The target is the type VI secretion system spike protein VgrG3-like C-terminal domain-containing protein from Selenomonadales.

Target sequence: MKLGDLSAKYESNGDPGAISSGEGDAGGVSYGAYQFAANAGVPGQFVAWLKQIGYLYADELAEAGVPGCDEFSDAWLRAAARDPDGFLAAQHEFVRQSYYEPAREQALAAGINIDGCSFALQNVVWSAAVQYGAYYVKELFEDAATQLGVTSAADADDAALIQAIYDVRASDEWTTGSPELRPGLIARFEAECRDALAALDSE

Starting nanobody, numbered sequentially along the chain: EVQLVESGGGVVQPGGSLRLSCVASRIKNPLNVPAWYRQTPGNQRDWLATIHILHAAQYADSVKGRFTVSRDNAKNTVYLQMNSLRPEDTALYYCRDWQPPYWGQGTLVTVSS

The predicted pose of the binder on its target:
Amino acid sequence: MKLGDLSAKYESNGDPGAISSGEGDAGGVSYGAYQFAANAGVPGQFVAWLKQIGYLYADELAEAGVPGCDEFSDAWLRAAARDPDGFLAAQHEFVRQSYYEPAREQALAAGINIDGCSFALQNVVWSAAVQYGAYYVKELFEDAATQLGVTSAADADDAALIQAIYDVRASDEWTTGSPELRPGLIARFEAECRDALAALDSE
Amino acid sequence: EVQLVESGGGVVQPGGSLRLSCVASRIKNPLNVPAWYRQTPGNQRDWLATIHILHAAQYADSVKGRFTVSRDNAKNTVYLQMNSLRPEDTALYYCRDWQPPYWGQGTLVTVSS
């Protein structure tokens, strides 16, 4: 398991060229290994970042119109076909810098040094960051500590903390914004928790 | 604390369009997983759409294909684009952020001739 694989299983299974549109989702197209949603503005942010770092196909993507349109989707597919490993690596690094690293900072503000934790727990942090954003990773750890009855999440071993995090993610409070999706989210979180605990055991 | 302010409501003819906005005006936390709801008098609030920080939005079946949610994180704002409006879309429209759950005051949409 590599960093980010825990959540990627439920996204695109690591395909940098993946493009999907939700049935009945007007204007909703998602791109790449991490399924960057056009209606969340993420593909545009990614292309701006690609220009900043000098990625070879950044200008072609930037000139291909708005994310979600056929021209942009065709340009995405061309970048993935021409440079599958490099395009995947760029997508991974964008998510790491834009979501995972800020989430580590928020966990540190909650008293948790993620770099000193298991790789399984680092993957759990990545999964939460891409779903909720970095800011809410701190609240997630605080709620998990409360559920465990400890003052700080740093006082729990990684297996107990992983289980508590997924119990919190599956709770009514943390799923209330997606009421029709709640059964699928609970099922995903139960499966993802099993995957994370299995990864922890293999370390 | 987060305070949410909806705007963009008004009177529109059937088949028309409106764009609603929801702005978080006091930011302890940025918007997390905002959602749109609507309510008619005497009824519970009906969920319409949810948008995530990175991943695709989800929609209630009643609005799929007609409504699109989007967000601008730099402005801490969420939008609901409503197209092909029908008289049954007449309601008070609310945005909500999931954690902790805050409601705005709502913005009224009236679809009539």
């Amino acid at each position: 398991m590599k960093l980010g694989d825990l959540s990627a299983k439920y996204e695109s299974n690591g395909d940098p060229g993946a493009i999907s549109s939700g049935e009945g989702d007007a204007g909703g197209v998602s791109y790449g290994a991490y399924q960057f949603a056009a209606n969340a503005g993420v593909p545009g942010q990614f292309v701006a970042w690609l220009k900043q770092i000098g990625y070879l196909y950044a200008d072609e993507l930037a000139e291909a119109g708005v994310p979600g349109c056929d021209e942009f989707s065709d340009a995405w597919l061309r970048a993935a076909a021409r440079d599958p490993d490099g395009f995947l690596a760029a997508q991974h690094e964008f998510v790491r810098q834009s979501y995972y690293e800020p989430a580590r900072e928020q966990a540190l503000a909650a008293g948790i040094n993620i770099d000193g934790c298991s790789f399984a727990l680092q993957n759990v942090v990545w999964s939460a960051a891409v779903q909720y954003g970095a800011y809410y990773v701190k609240e997630l750890f605080e709620d998990a500590a409360t559920q465990l009855g400890v003052t700080s999440a740093a006082d729990a071993d990684d297996a107990a903390l992983i289980q508590a995090i997924y119990d919190v993610r599956a709770s009514d409070e943390w799923t209330t914004g997606s009421p029709e999706l709640r059964p699928g989210l609970i099922a995903r979180f139960e499966a993802e928790c099993r995957d994370a605990l299995a990864a922890l055991d293999s370390e | 604390e987060v305070q949410l302010v909806e705007s963009g409501g008004g009177v529109v003819q059937p088949g028309g369009s409106l764009r609603l906005s929801c702005v978080a005006s006091r930011i302890k936390n940025p918007l997390n997983v905002p959602a749109w709801y609507r309510q008619t008098p005497g009824n519970q609030r009906d969920w319409l759409a949810t948008i995530h920080i990175l991943h695709a939005a989800q929609y209630a079946d009643s609005v799929k294909g007609r409504f699109t949610v989007s967000r601008d994180n730099a402005k801490n704002t969420v939008y609901l684009q409503m197209n092909s409006l029908r008289p049954e879309d007449t309601a008070l429209y609310y945005c909500r952020d999931w954690q902790p759950p805050y409601w705005g005051q709502g913005t009224l949409v009236t679809v009539s001739s």

All structures and binding outcomes here are computed, and none has been tested by experiment.

How does the candidate Q58S/W98F/Q99R compare with the starting nanobody? It is a better predicted binder and becomes the incumbent. In CDR3, Gln99 hydrogen-bonded to the target's Glu173, whereas the positively charged Arg99 forms salt bridges with Glu139, Asp143 and Glu173. Phe98 stays against the target's Tyr132 and Trp174, exchanging the tryptophan's Glu173 contacts for Tyr136. Ser58 in CDR2 keeps the contact with target Leu181. Charge pairing plausibly helps, although the replacements arrive together and cannot be credited separately.

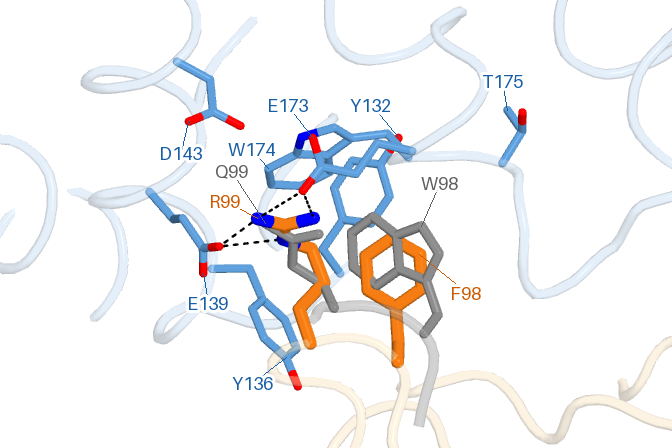
Q99R and W98F near target Tyr132, Tyr136, Glu139, Asp143, Glu173 and Trp174, with old side chains gray, new ones orange and target residues blue. Here and below, any dashes link polar atoms that lie close in one sampled model; the description keeps to bonds found in a majority of the models.

What does P30Y do in CDR1? Predicted binding is essentially unchanged, and the incumbent stays. Pro30 only grazes the target's Tyr135, while Tyr30 rests against it. The added aromatic contact apparently brings no net benefit.

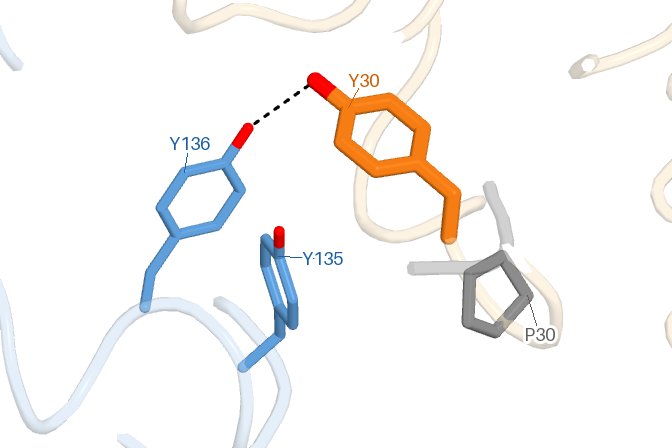
P30Y beside target Tyr135 and Tyr136.

How does K28P, in the same loop, fare? This candidate is predicted to bind better and is carried forward. Lys28 brushed the target's Tyr135, and Pro28 has no consistent target contact. Elsewhere, binder Tyr59 gains a hydrogen bond to target Asp25, and binder Arg99 trades its Glu173 salt bridge for a bond to that residue's backbone. Proline may help by restricting the loop's shape, since no contact of its own explains the gain.

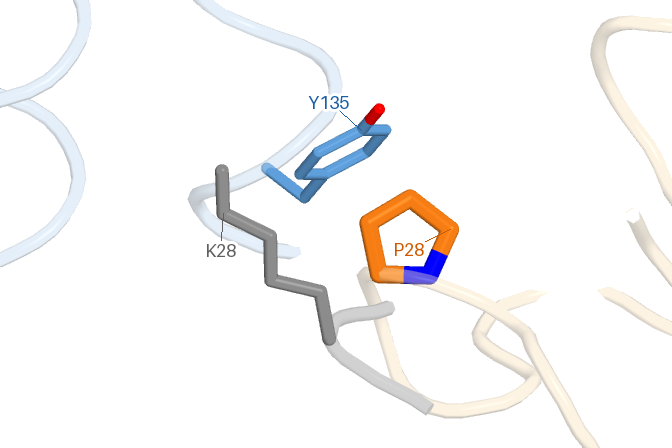
K28P with target Tyr135.

What follows from I53M/L54F/H55Y/R99G? Predicted binding is greatly reduced, so the incumbent holds. The pose shifts, and Met53 in CDR2 leaves the target's Tyr132 and Gly133 for Ala37 and Tyr99. Phe54 keeps much of the leucine's hydrophobic contact but loses its backbone bond to target Ala37. Tyr55 lacks the histidine's hydrogen bonds to target Glu11 and Tyr34, and Gly99 cannot make the arginine's salt bridges. Any of these losses could contribute.

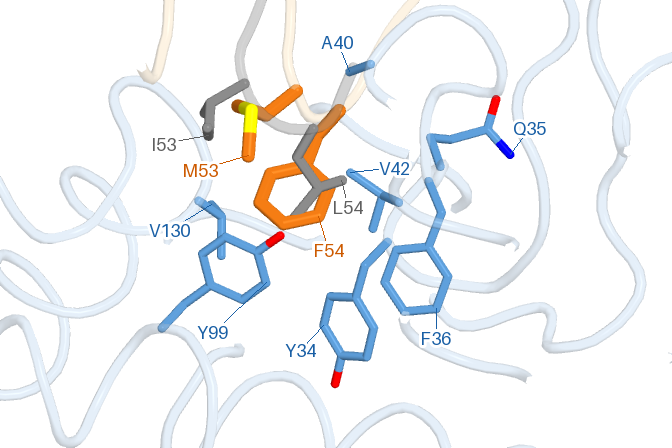
L54F and I53M among target Tyr34, Phe36, Val42, Tyr99 and Val130.

Where does V33F/A57H/R96Y stand against the incumbent? It is a far poorer predicted binder and is dropped. In the incumbent, Val33 lies against the target's Tyr132, Ala57 has no lasting contact, and Arg96 hydrogen-bonds to target Thr176. Each CDR receives a ring, which might crowd the interface, but the candidate has no reliable pose in which to check this.

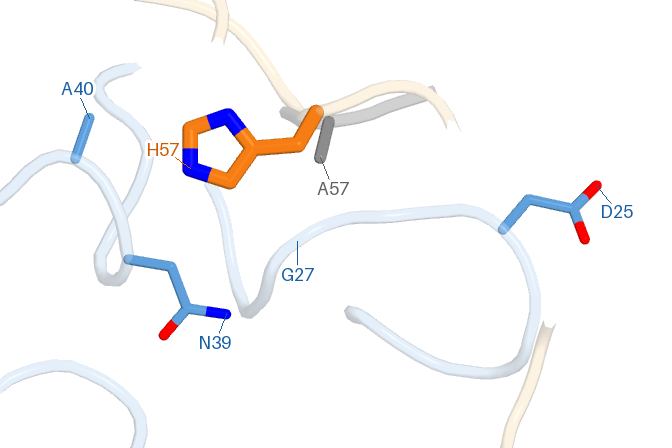
A57H near target Asp25, Gly27, Asn39 and Ala40.

What is the effect of L54I alone? The candidate is predicted to bind about as well as the incumbent, which remains. Like leucine, Ile54 sits against the target's Phe36, Tyr99 and Val130 and bonds backbone to backbone with Ala37, although it no longer reaches Val42. This hydrophobic patch seems to accept either isomer.

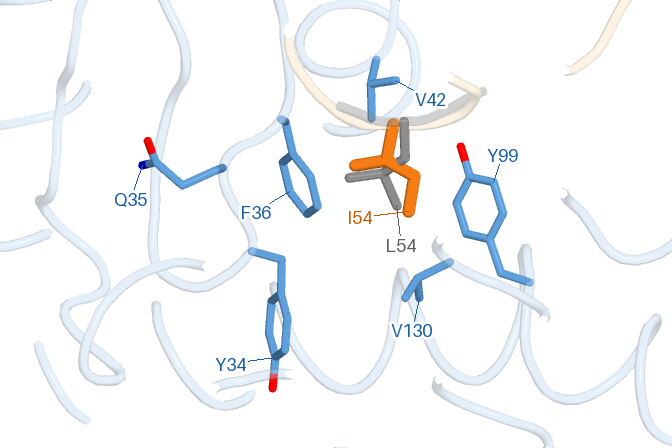
L54I among target Phe36, Val42, Tyr99 and Val130.

How does the complex respond to A57V/Y59L/R96M? These replacements are predicted to destabilize it severely and are not kept. In CDR2, Val57 gains contact with the target's Ala26 and Gly27, but Leu59 touches Ala26 in place of the tyrosine's hydrogen bond to Asp25. Met96 loses the arginine's bond to target Thr176, and binder His55 loses its bond to the backbone of target Tyr34. The new nonpolar contacts may be poor compensation for the polar ones.

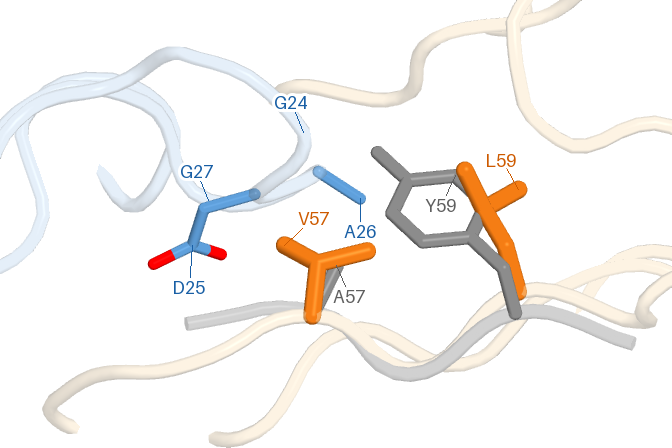
Y59L and A57V beside target Gly24, Asp25, Ala26 and Gly27.

What happens with V33L/H52V/H55F/D97L? The candidate is predicted to bind much more weakly and is set aside. Phenylalanine cannot supply the side-chain hydrogen bonding that His55 offers the target's Glu11 and Tyr34. The other replacements alter the binder's Val33, which rests on target Tyr132, and His52 and Asp97, which hardly meet the target. No dependable pose emerges, so the cause remains open.

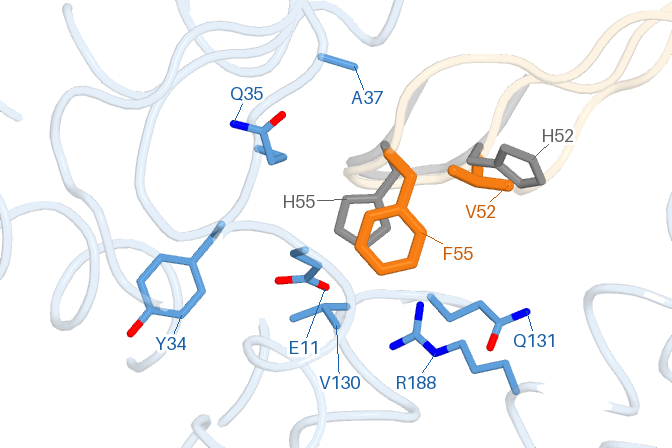
H55F and H52V near target Glu11, Tyr34, Gln35, Val130 and Gln131.

How does H55S compare? It is a poorer predicted binder, and the incumbent stands. His55 hydrogen-bonds to the target's Glu11 and the Tyr34 backbone and lies against Gln35 and Val130. The short Ser55 makes only glancing contacts, and binder Leu54 loses touch with target Val42. In this setting, serine seems too small to do the histidine's work.

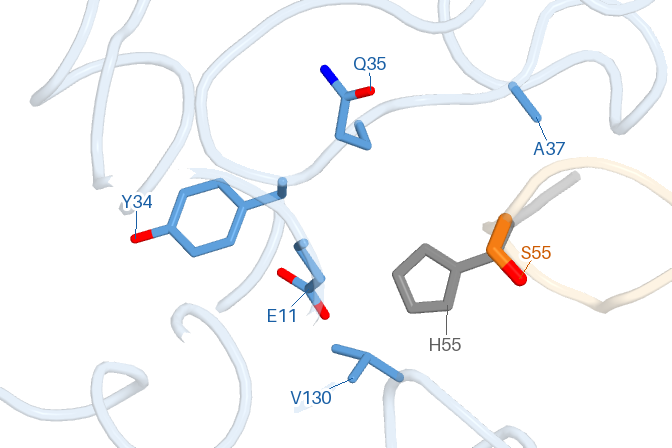
H55S with target Glu11, Tyr34, Gln35, Ala37 and Val130.

What does I53V do in CDR2? It leaves predicted binding about level and is not adopted. Val53 retains the isoleucine's contacts with the target's Tyr132 and Gly133 and adds Tyr99, while binder Leu54 slips off target Val42. Either branched hydrophobic side chain appears adequate here.

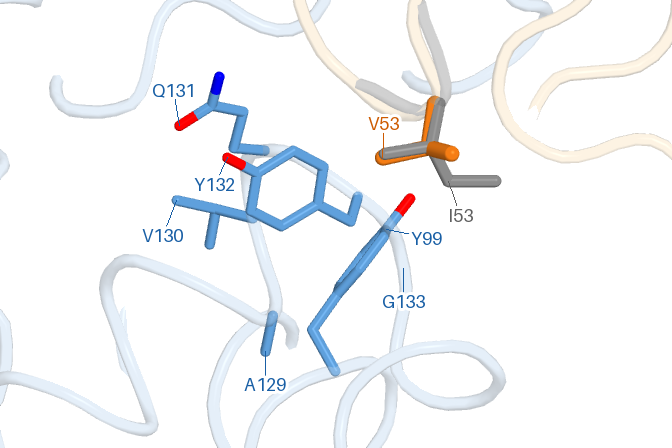
I53V near target Tyr99, Val130, Tyr132 and Gly133.

How does N29D/N32S/L54W/F98Y fare? It is predicted to bind far worse, leaving the incumbent in place. In CDR1, Asp29 and Ser32 largely preserve the asparagines' contacts with the target's Tyr132, Tyr135 and Tyr136, while Tyr98 in CDR3 loses the phenylalanine's contact with Tyr136. Trp54 covers more of the hydrophobic patch than leucine did but gives up the backbone bond to target Ala37, and binder His55 loses its bond to target Tyr34. The bulky indole may displace its neighbors, though this candidate does not isolate it.

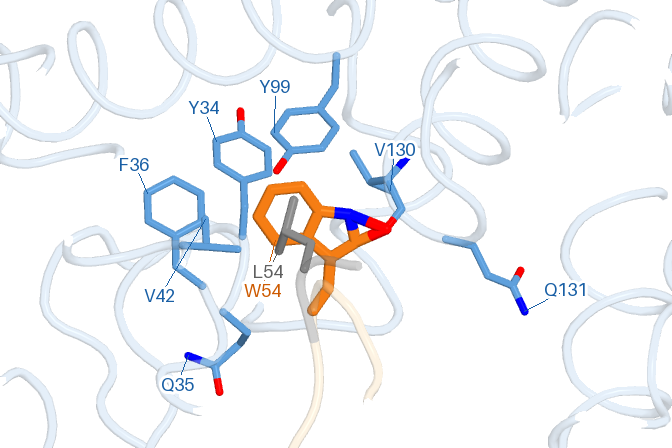
L54W among target Tyr34, Phe36, Val42, Tyr99 and Val130.

What comes of N32L/P34V/L54I/H55S? Predicted binding is improved, and this candidate becomes the incumbent. Leu32 exchanges the asparagine's contacts with target Tyr132 and Tyr136 for nonpolar contact with Tyr135. Val34, like the proline before it, has no steady target contact. Nearby, binder Ile27 now meets target Tyr135, and binder Val33 gains packing and a backbone hydrogen bond with target Tyr136. Ile54 holds the hydrophobic patch, while Ser55 again forfeits the histidine's bonds. Since L54I alone was neutral and H55S alone unfavorable, the CDR1 pair probably supplies the gain, though the replacements may depend on one another.

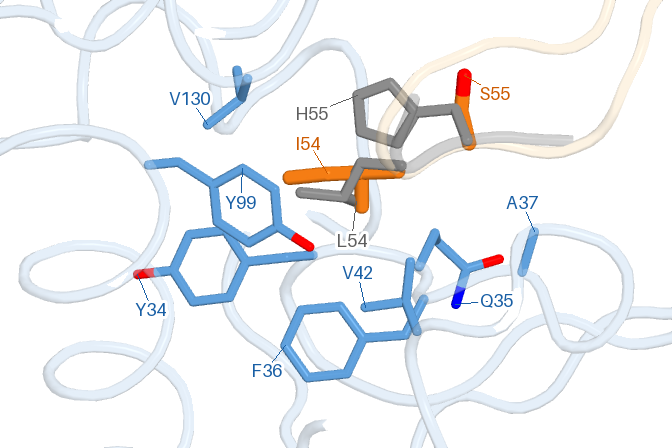
L54I and H55S near target Tyr34, Gln35, Phe36, Ala37, Tyr99 and Val130.

What does V33I/I53V/A56G change? Predicted binding stays much the same, so the incumbent is retained. Ile33 reproduces the valine's contacts with the target's Tyr132 and Tyr136, and Val53 matches the isoleucine's with Tyr99, Tyr132 and Gly133. Gly56, like alanine, scarcely touches the target. Binder contacts along the target's Thr176 to Ser178 loop are both gained and lost, perhaps canceling out.

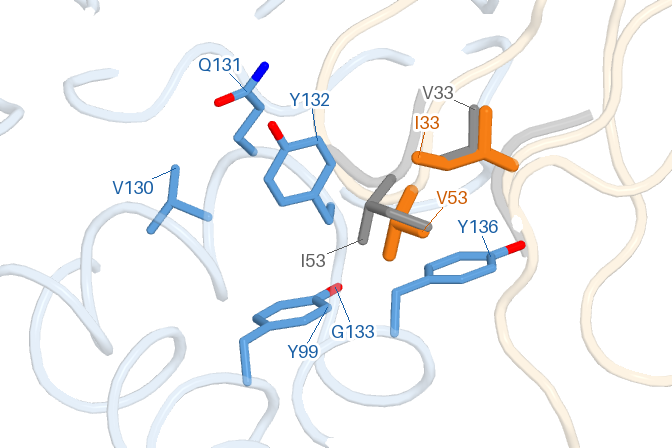
I53V and V33I with target Tyr99, Tyr132, Gly133 and Tyr136.

What is the result of D97I in CDR3? The candidate is a much poorer predicted binder, with no trustworthy pose, and is discarded. Asp97 only skims the target's Tyr136 in the incumbent, so its contacts do not explain so large a drop. It may support the shape of CDR3 in a way that a branched hydrophobic residue cannot, which would also fit the earlier candidate containing D97L.

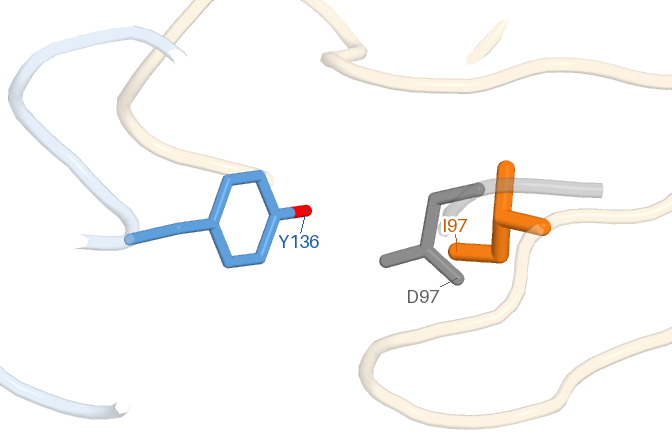
D97I beside target Tyr136.

How does I27Y/T50I/Y59D compare with the incumbent? Predicted binding is sharply reduced, and the replacements are not kept. The incumbent's Ile27 rests on target Tyr135, its Thr50 hydrogen-bonds to the backbone of target Gly177, and its Tyr59 lightly touches target Ala26, Gly27 and Glu180. Ile50 lacks the hydroxyl for that bond, and Asp59 could bring negative charge near acidic target residues. With no credible pose, both explanations are tentative.

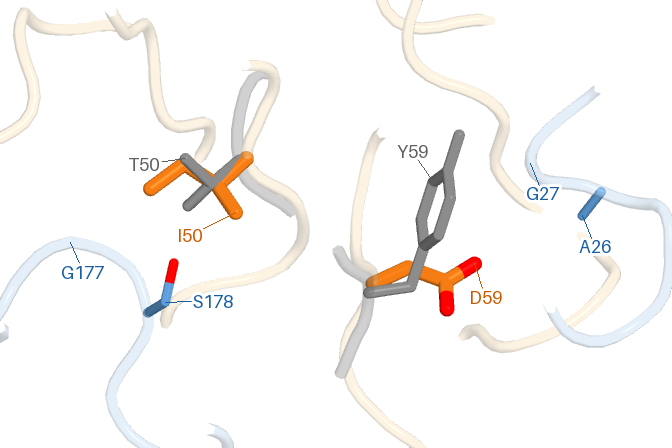
T50I and Y59D, overlaid on the incumbent's pose, with target Ala26, Gly27, Gly177 and Ser178.

What does R99W do? It is predicted to destabilize the complex greatly, and the incumbent stays. Arg99 lies along the target's Tyr136, Glu173 and Trp174 and forms a salt bridge with Glu139. Tryptophan offers a broad ring but no charge, and the candidate yields no reliable pose. This acidic site seems to suit a flexible, positive side chain.

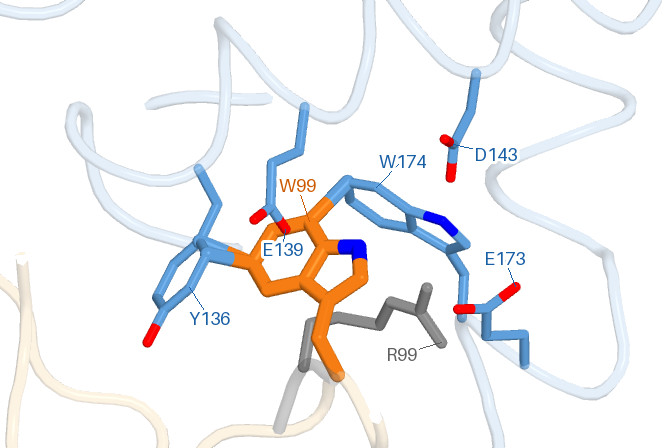
R99W near target Tyr136, Glu139, Asp143, Glu173 and Trp174.

What about R96L, also in CDR3? Predicted binding is practically unchanged, and the replacement is not adopted. In this incumbent, Arg96 only brushes the target's Thr176, and Leu96 makes no lasting target contact. Arginine appears dispensable here, which cautions against blaming its loss alone for the earlier results with R96Y and R96M.

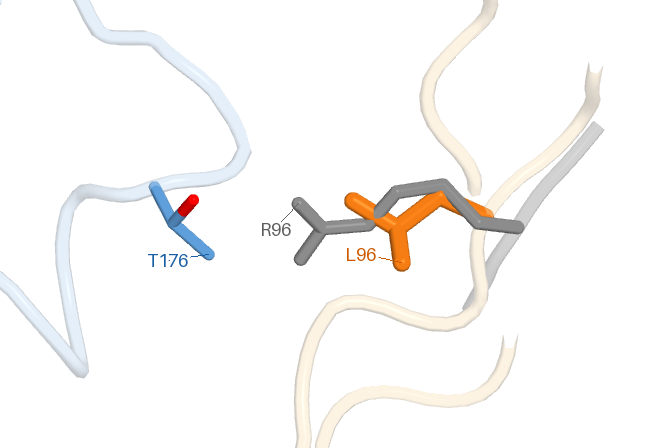
R96L with target Thr176.

The best design overall carries K28P/N32L/P34V/L54I/H55S/Q58S/W98F/Q99R and is predicted to bind far better than the starting nanobody, with a confidently modelled interface.

Final sequence: EVQLVESGGGVVQPGGSLRLSCVASRIPNPLLVVAWYRQTPGNQRDWLATIHIISAASYADSVKGRFTVSRDNAKNTVYLQMNSLRPEDTALYYCRDFRPPYWGQGTLVTVSS

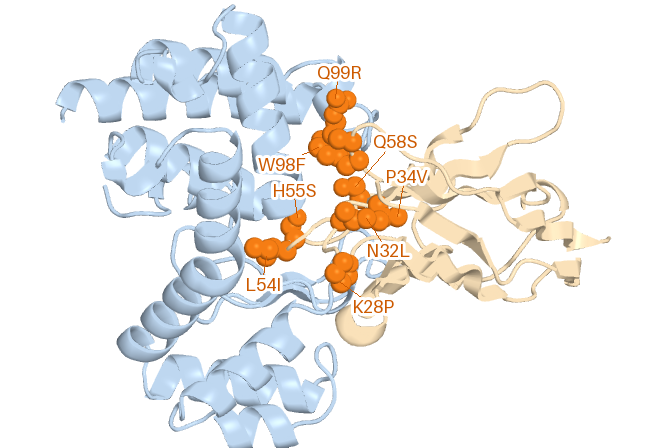
The final complex, with the target pale blue, the binder pale orange and side chains that differ from the start shown as orange spheres.

The predictions favor a binder that covers the target's helical Tyr132, Tyr135 and Tyr136 with nonpolar side chains: aliphatic ones at binder positions 27, 32 and 33, and phenylalanine at 98, which also meets target Trp174. They favor arginine at binder position 99, facing the acidic patch around target Glu139. In CDR2, isoleucine or valine suits 53, and leucine or isoleucine suits 54, against target Phe36, Tyr99 and Val130 with the backbone bond to Ala37 intact. Binder Tyr37, Trp47 and Thr50 hold the target loop from Thr176 to Glu180, while binder Ser70, Arg71 and Asn73 hold the area around target Asn39 and Ala40. Proline at binder position 28 is favored despite lacking a steady contact.

The clearest replacements to avoid are D97I and R99W. H55S is disfavored alone and accepted only alongside N32L/P34V/L54I. Aromatic replacements at 54 or 55 and the loss of Thr50 or Tyr59 also warrant caution, although they appear only in combinations, where their individual effects on predicted binding are unknown.